# Editing an antibody against a DUF721 protein

The target is a DUF721 domain-containing protein from *Hydrocarboniphaga*.

Target sequence: MHDDAVSLIGTLRQQPHPLRDLIERAERISALDNALRQWTQEPWFQSIRLANIRGDTVVLFASNAAALVPLRYRQQELLSFLRDSLKLSCTRLETKVRLSVNRRFTRV

Starting antibody Fv, each chain numbered sequentially: VH: QVQLVQSGAEVKKPGESVKVSCKASGYAFELYPLHWVRQAPGQGLEWMGWILTIVGATQYNEKFKGRVTITADKSTSTAYMELSSLRSEDTAVYYCARFQDNLQYWGQGTTVTVSS VL: DIQMTQSPSSLSASVGDRVTITCKASQNLSGGVAWYQQKPGKAPKLLISSENPLQSGVPSRFSGSGSGTDFTLTISSLQPEDFATYFCQQLPSYPKTFGQGTKVEIK

Modelled complex:
Amino acid sequence: MHDDAVSLIGTLRQQPHPLRDLIERAERISALDNALRQWTQEPWFQSIRLANIRGDTVVLFASNAAALVPLRYRQQELLSFLRDSLKLSCTRLETKVRLSVNRRFTRV
Amino acid sequence: QVQLVQSGAEVKKPGESVKVSCKASGYAFELYPLHWVRQAPGQGLEWMGWILTIVGATQYNEKFKGRVTITADKSTSTAYMELSSLRSEDTAVYYCARFQDNLQYWGQGTTVTVSS
Amino acid sequence: DIQMTQSPSSLSASVGDRVTITCKASQNLSGGVAWYQQKPGKAPKLLISSENPLQSGVPSRFSGSGSGTDFTLTISSLQPEDFATYFCQQLPSYPKTFGQGTKVEIK
């Protein structure tokens, strides 16, 4: 049984090349965020999401500022995970606080 | 509804290989990592590794590096774990699992028995 | 790798008893542990991540506590459905590592 989101994605991939490239990038960012979930299972990390990757910088959103403390403390460890496990060419993290962070179609 | 359905029980001899399958349904298989975890009789759980096919990412427990290969086929939404050079201590129940924060989905388990 | 050691390996208890299970890590854990319940022939079920019941439907009689290397699962008033094996898991890092389990049996 296909849900409507899977069916819609199939339709959008038939779009002209520039739109297809945008959709594929969004899917890649989403998948990398799902892989990011695997770095640690500590509860504070559940409020951190992958927002974007720009050059050597990985951009994260935090849904509350309390998560920034443990994140800063383990920043180099996270960068190593991103490079070693996710094969990203990143040297920096940029974190922005956002009042509300919606997970895509999978919810806790 | 998310489901993970594994292949049936296997009986193997030392030195052989086993390949356990895990068919996923109810979610976009290629966008979420899938883990393999085993449990020897009367013992705790032992994490083996995970795979995320869309970006080619894997992570293996170094304990099994060289003997375990985790693969996936997105066209059939099926993940595979192959363990080679089997020994009697590899006798265990093998689980596939999807871990996403506090949401966990587990396969029913596949018993692999390695006996001489 | 972080090794997790549980005690006791088994215990006998009656309905209504307060049960405690301990888990010791081979090094300090900044982020605590998760606790799982497993019944015979079934896959593990996540009960607690860190100190709070996490899953919908996990009764409040289950609680986790501890820091550093020593962690405890408490069942404040044991119920018939709680007879099972319980495992801890360290949360901070890979490889994921688990305690060997504690079997809670009917006295």

All structures and binding effects here are computed rather than measured, and may be mistaken.

## Valine in place of light-chain Gly31, arginine in place of light-chain Leu91

Problem: How do bulkier residues fare in CDR-L1 and CDR-L3?

Solution: The predicted effect is negative, so the starting design remains the incumbent, the best so far. Val31 packs against target Glu42 and Pro43 but loses glycine's backbone hydrogen bond to Glu42. Arg91 loses leucine's backbone bonds to target Thr40 and Gln41, and the antibody shifts. Either edit could be responsible.

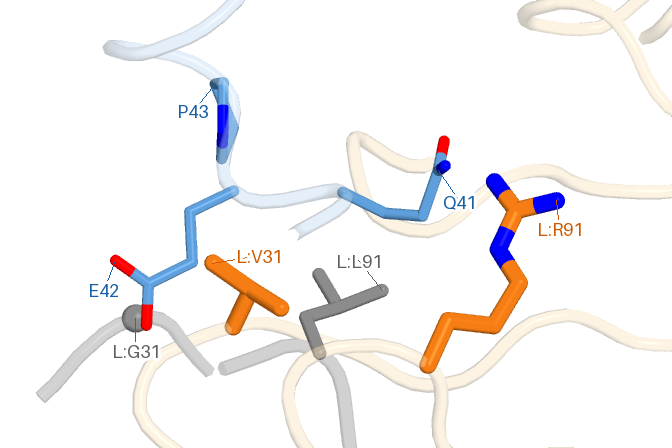
Light-chain arginine in place of Leu91 and valine in place of Gly31 (old gray, new orange), with target Gln41, Glu42 and Pro43 (blue). Throughout, dashed lines are the polar contacts of just the one model drawn; the discussion ignores those that don't recur across predictions.

## Arginine in place of light-chain Ser49

Problem: What does a positive charge do at this framework position?

Solution: Its predicted effect is neutral, and the incumbent stays. Serine grazes target Pro43, whereas the longer arginine reaches Gln46 and hydrogen-bonds to Gln41's backbone, without evident benefit.

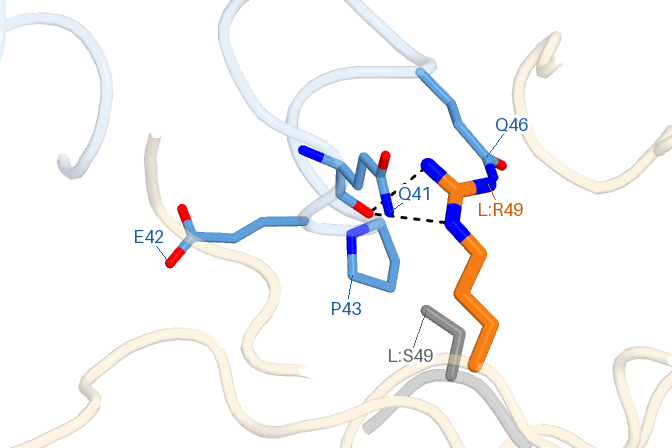
Arginine in place of light-chain Ser49, with target Gln41, Pro43 and Gln46.

## Phenylalanine in place of heavy-chain Leu31, glycine in place of light-chain Ser50

Problem: What if CDR-H1 gains a ring and CDR-L2 loses a side chain?

Solution: The prediction is neutral, and neither edit is kept. Phe31 retains leucine's contacts with target Ala31 and Asn34 and adds Glu27. Light-chain position 50 still only brushes target Pro43.

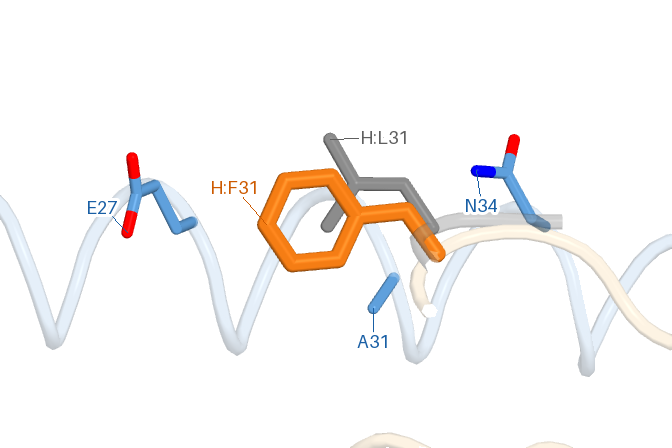
Phenylalanine in place of heavy-chain Leu31, with target Glu27, Ala31 and Asn34.

## Glutamate in place of heavy-chain Arg98, aspartate in place of light-chain Ser30

Problem: Do acidic residues suit CDR-H3 and CDR-L1?

Solution: The predicted effect is strongly negative, with no reliable binding arrangement. Ser30 hydrogen-bonds to target Glu42, which aspartate might repel. Arg98 has no steady target contact, but reversing its charge could disturb its loop.

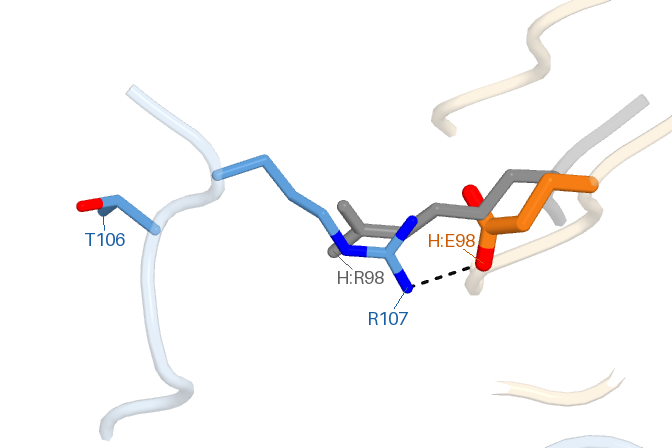
Glutamate in place of heavy-chain Arg98, with target Thr106 and Arg107.

## Lysine in place of heavy-chain Arg98

Problem: How does another basic residue fare here?

Solution: With a neutral predicted effect, the incumbent stands. Neither residue steadily touches the target. Heavy-chain Asp101 loses its salt bridge to target Arg37, suggesting that bridge is dispensable.

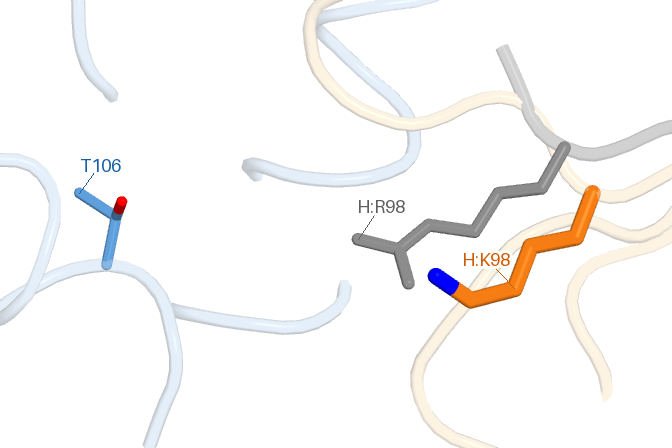
Lysine in place of heavy-chain Arg98, with target Thr106.

## Glutamine in place of heavy-chain Tyr32, leucine in place of heavy-chain Phe99

Problem: What follows from replacing rings in CDR-H1 and CDR-H3?

Solution: The predicted effect is negative. Tyrosine's packing against target Asn34 dwindles, and Phe99's backbone hydrogen bond to target Gln38 disappears. Both losses involve one target helix, and either could matter.

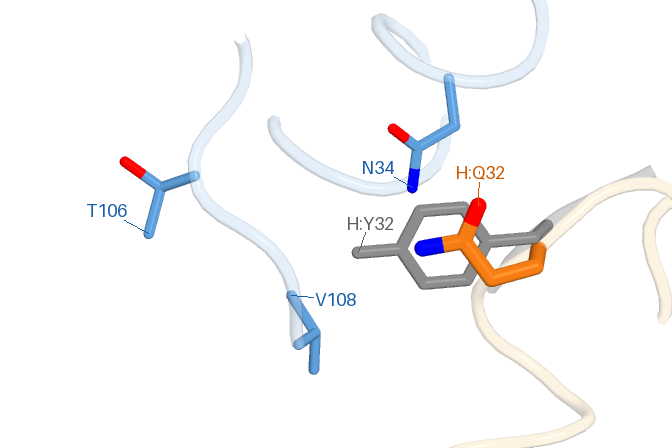
Glutamine in place of heavy-chain Tyr32, with target Asn34 and Val108.

## Valine in place of heavy-chain Pro33

Problem: Does a branched side chain suit CDR-H1?

Solution: This mutant's predicted effect is negative. Valine keeps proline's packing against target Ala35 and Gln38 but loses Asn34. Proline's rigid ring may shape the loop to fit this helix.

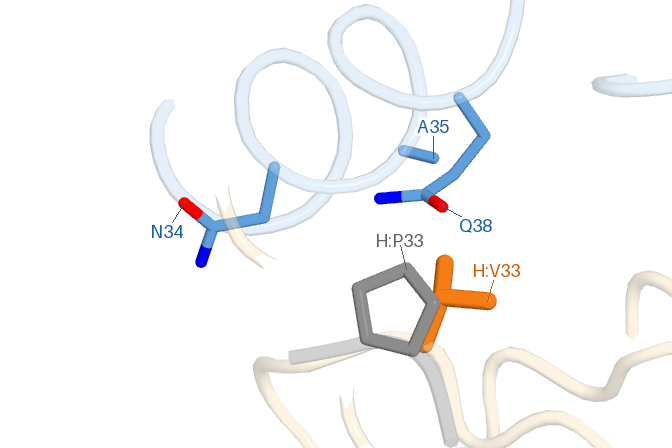
Valine in place of heavy-chain Pro33, with target Asn34, Ala35 and Gln38.

## Serine in place of heavy-chain Arg98

Problem: What does a small, uncharged residue do at CDR-H3's base?

Solution: It has a strongly negative predicted effect, and the antibody cannot be placed confidently. Target contacts do not explain this. Since lysine is tolerated, a long, positive side chain may support the loop.

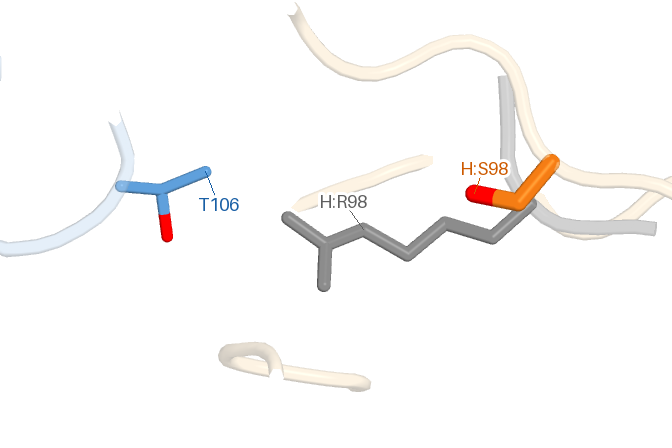
Serine in place of heavy-chain Arg98, overlaid on the incumbent's pose, with target Thr106.

## Glutamine in place of heavy-chain Tyr32, histidine in place of light-chain Gln89

Problem: How do these CDR-H1 and CDR-L3 edits combine?

Solution: Together their predicted effect is negative. Gln32 only skims target Asn34, where tyrosine packs, and His89 loses glutamine's hydrogen bond to target Gln41. The antibody shifts, shedding backbone bonds to target Gln38 and Glu42.

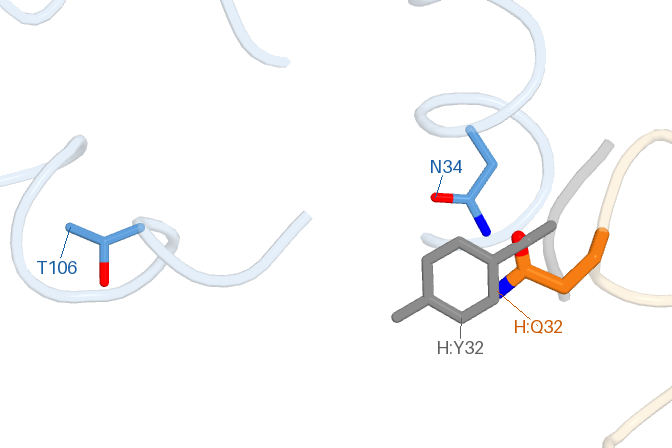
Glutamine in place of heavy-chain Tyr32, with target Asn34 and Thr106.

## Tyrosine in place of heavy-chain Gln100, proline in place of light-chain Tyr94

Problem: What if CDR-H3 gains a tyrosine while CDR-L3 loses one?

Solution: The predicted effect is neutral, leaving the incumbent unchanged. In a shifted pose, Tyr100 trades a hydrogen bond to target Asn34 for packing against Asn34 and Arg37. Pro94 meets target Phe81 instead of Gln38 and Trp39. Gains and losses may cancel.

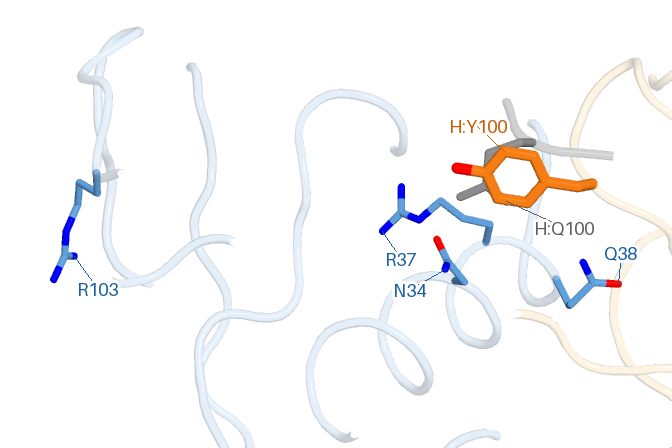
Tyrosine in place of heavy-chain Gln100, with target Asn34 and Arg37.

## Glutamine in place of heavy-chain Phe99, alanine in place of light-chain Tyr94

Problem: Do smaller residues suit CDR-H3 and CDR-L3?

Solution: The prediction is strongly negative, and no dependable pose emerges. Both original residues hydrogen-bond to target Gln38, and Tyr94 also packs against target Trp39, so the pair may undermine one shared anchor.

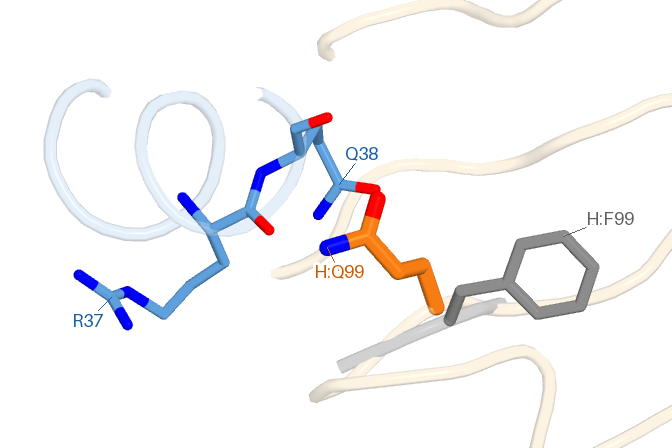
Glutamine in place of heavy-chain Phe99, overlaid on the incumbent's pose, with target Arg37 and Gln38.

## Asparagine in place of heavy-chain Pro33, leucine in place of heavy-chain Val55

Problem: What comes of a more polar CDR-H1 and a bulkier CDR-H2?

Solution: A strongly negative predicted effect follows, leaving the complex uncertain. Asparagine may spoil proline's fit against target Asn34, Ala35 and Gln38, or leucine may crowd target Leu32, where valine rests.

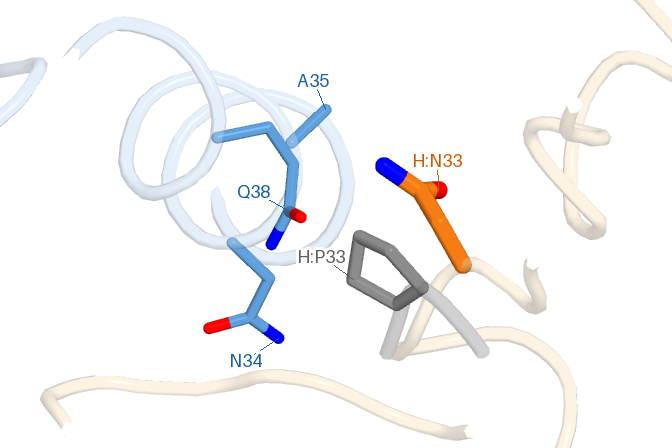
Asparagine in place of heavy-chain Pro33, with target Asn34, Ala35 and Gln38.

## Leucine in place of light-chain Ser49

Problem: What does a hydrophobic residue do at this framework position?

Solution: The predicted effect is positive, and this mutant becomes the incumbent. Leucine brushes target Gln41 and Gln46 instead of Pro43. Such faint contacts explain little, though leucine may fill space without arginine's charge.

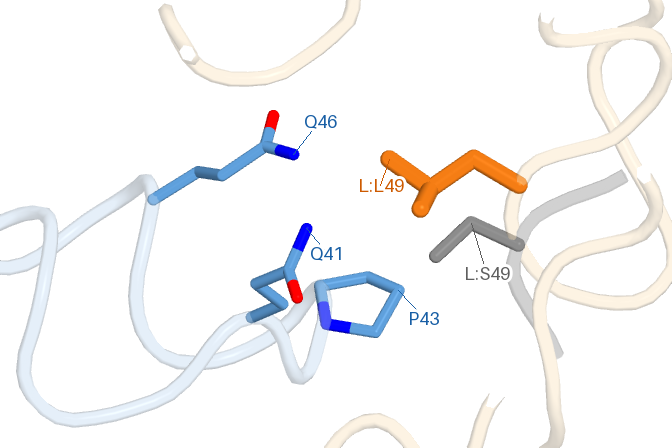
Leucine in place of light-chain Ser49, with target Gln41, Pro43 and Gln46.

## Threonine in place of light-chain Leu91, tyrosine in place of light-chain Pro92

Problem: How do these neighboring CDR-L3 edits combine?

Solution: Their predicted effect is positive, and both join Leu49 in the incumbent. Backbone hydrogen bonds to target Thr40, Gln41 and Arg74 survive. Thr91 gives up packing against target Glu42, while Tyr92 keeps it and adds target Arg74, whose flat, charged group suits an aromatic ring. Heavy-chain contacts with target Gln46 and Arg49 lapse. Neither edit can be credited alone.

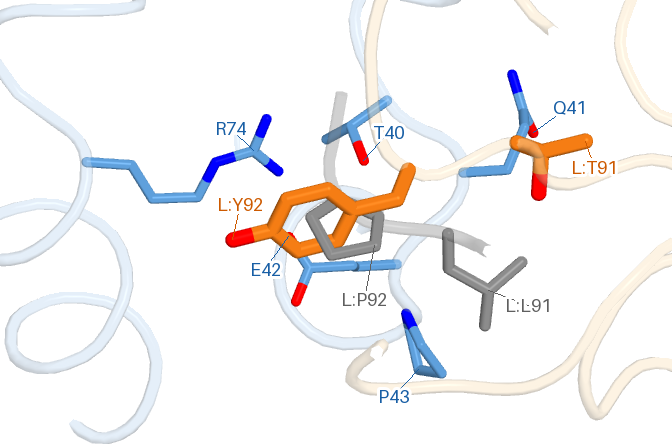
Light-chain tyrosine in place of Pro92 and threonine in place of Leu91, with target Thr40, Gln41, Glu42 and Arg74.

## Arginine in place of heavy-chain Phe99

Problem: Does a charge suit this CDR-H3 position?

Solution: Against the new incumbent, the predicted effect is negative. The backbone hydrogen bond to target Gln38 gives way to glancing contact with Gln38 and Gln41.

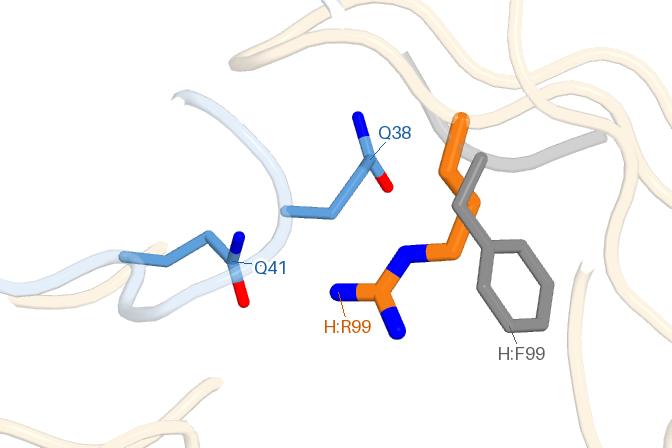
Arginine in place of heavy-chain Phe99, with target Gln38 and Gln41.

## Leucine in place of heavy-chain Phe99

Problem: Does an aliphatic side chain suit it?

Solution: Again the predicted effect is negative, and the bond to target Gln38 is lost. Hydrophobicity alone seems insufficient; phenylalanine's ring may hold the backbone in position.

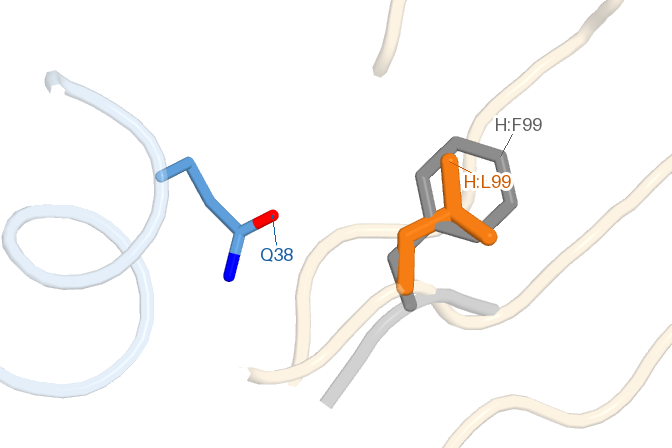
Leucine in place of heavy-chain Phe99, with target Gln38.

## Isoleucine in place of heavy-chain Ala57, tyrosine in place of heavy-chain Gln100

Problem: How do larger residues fare in CDR-H2 and CDR-H3?

Solution: The pair has a positive predicted effect and enters the incumbent. Marginal contacts become packing: Ile57 against hydrophobic target Leu86, and Tyr100 against target Asn34, Arg37 and Arg107. Heavy-chain Arg98 also gains a hydrogen bond to target Val108's backbone.

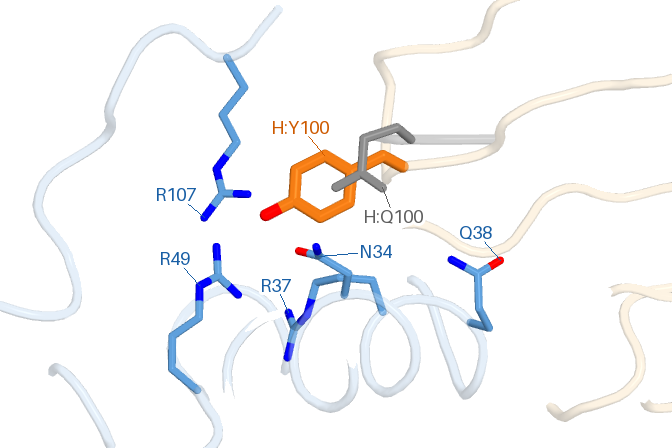
Tyrosine in place of heavy-chain Gln100, with target Asn34, Arg37 and Arg107.

## Glutamine in place of heavy-chain Tyr100, serine in place of light-chain Asn52

Problem: What happens when glutamine returns alongside a CDR-L2 edit?

Solution: The predicted effect is neutral, so the incumbent holds. Gln100 packs against target Asn34 and Arg37 and hydrogen-bonds to Asn34, but misses Arg107. Ser52 loses a faint contact with target Gln46. This hints, without proving, that heavy-chain Ile57 matters more than Tyr100.

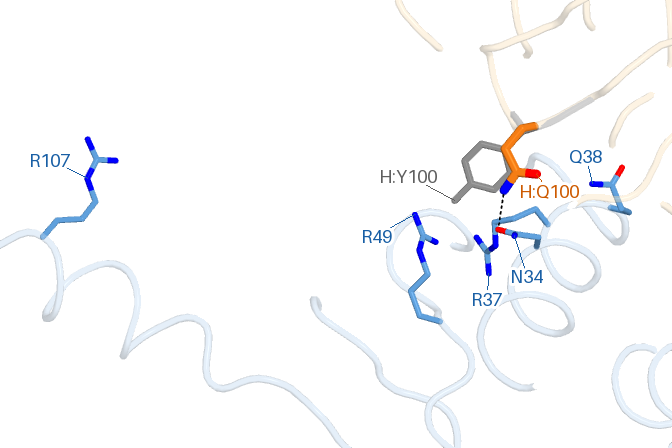
Glutamine in place of heavy-chain Tyr100, with target Asn34, Arg37 and Arg107.

## What this target wants

The best design, predicted to be far better than the start, carries light-chain Leu49, Thr91 and Tyr92 with heavy-chain Ile57 and Tyr100.

Final sequence: VH: QVQLVQSGAEVKKPGESVKVSCKASGYAFELYPLHWVRQAPGQGLEWMGWILTIVGITQYNEKFKGRVTITADKSTSTAYMELSSLRSEDTAVYYCARFYDNLQYWGQGTTVTVSS VL: DIQMTQSPSSLSASVGDRVTITCKASQNLSGGVAWYQQKPGKAPKLLILSENPLQSGVPSRFSGSGSGTDFTLTISSLQPEDFATYFCQQTYSYPKTFGQGTKVEIK

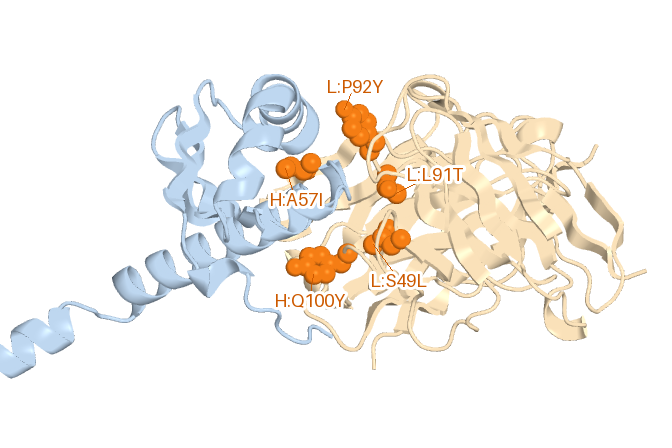
The final complex, target pale blue and antibody pale orange, with changed side chains as orange spheres.

The predictions favor a grip on the target from Asn34 to Glu42. In the heavy chain, they favor rigid Pro33, aromatic Phe99, a long basic residue at 98 and probably Tyr32. Hydrophobic Ile57 appears to suit target Leu86, while heavy-chain position 100 seems to accept tyrosine or glutamine.

In the light chain, they favor leucine at 49 and compact Thr91 paired with aromatic Tyr92, preserving backbone bonds to target Thr40, Gln41 and Arg74.

They disfavor replacing heavy-chain Pro33 or Phe99, or removing the positive charge at 98. Light-chain Asp30, Val31, His89, Arg91 and Ala94 also warrant caution, though each appears only alongside another edit.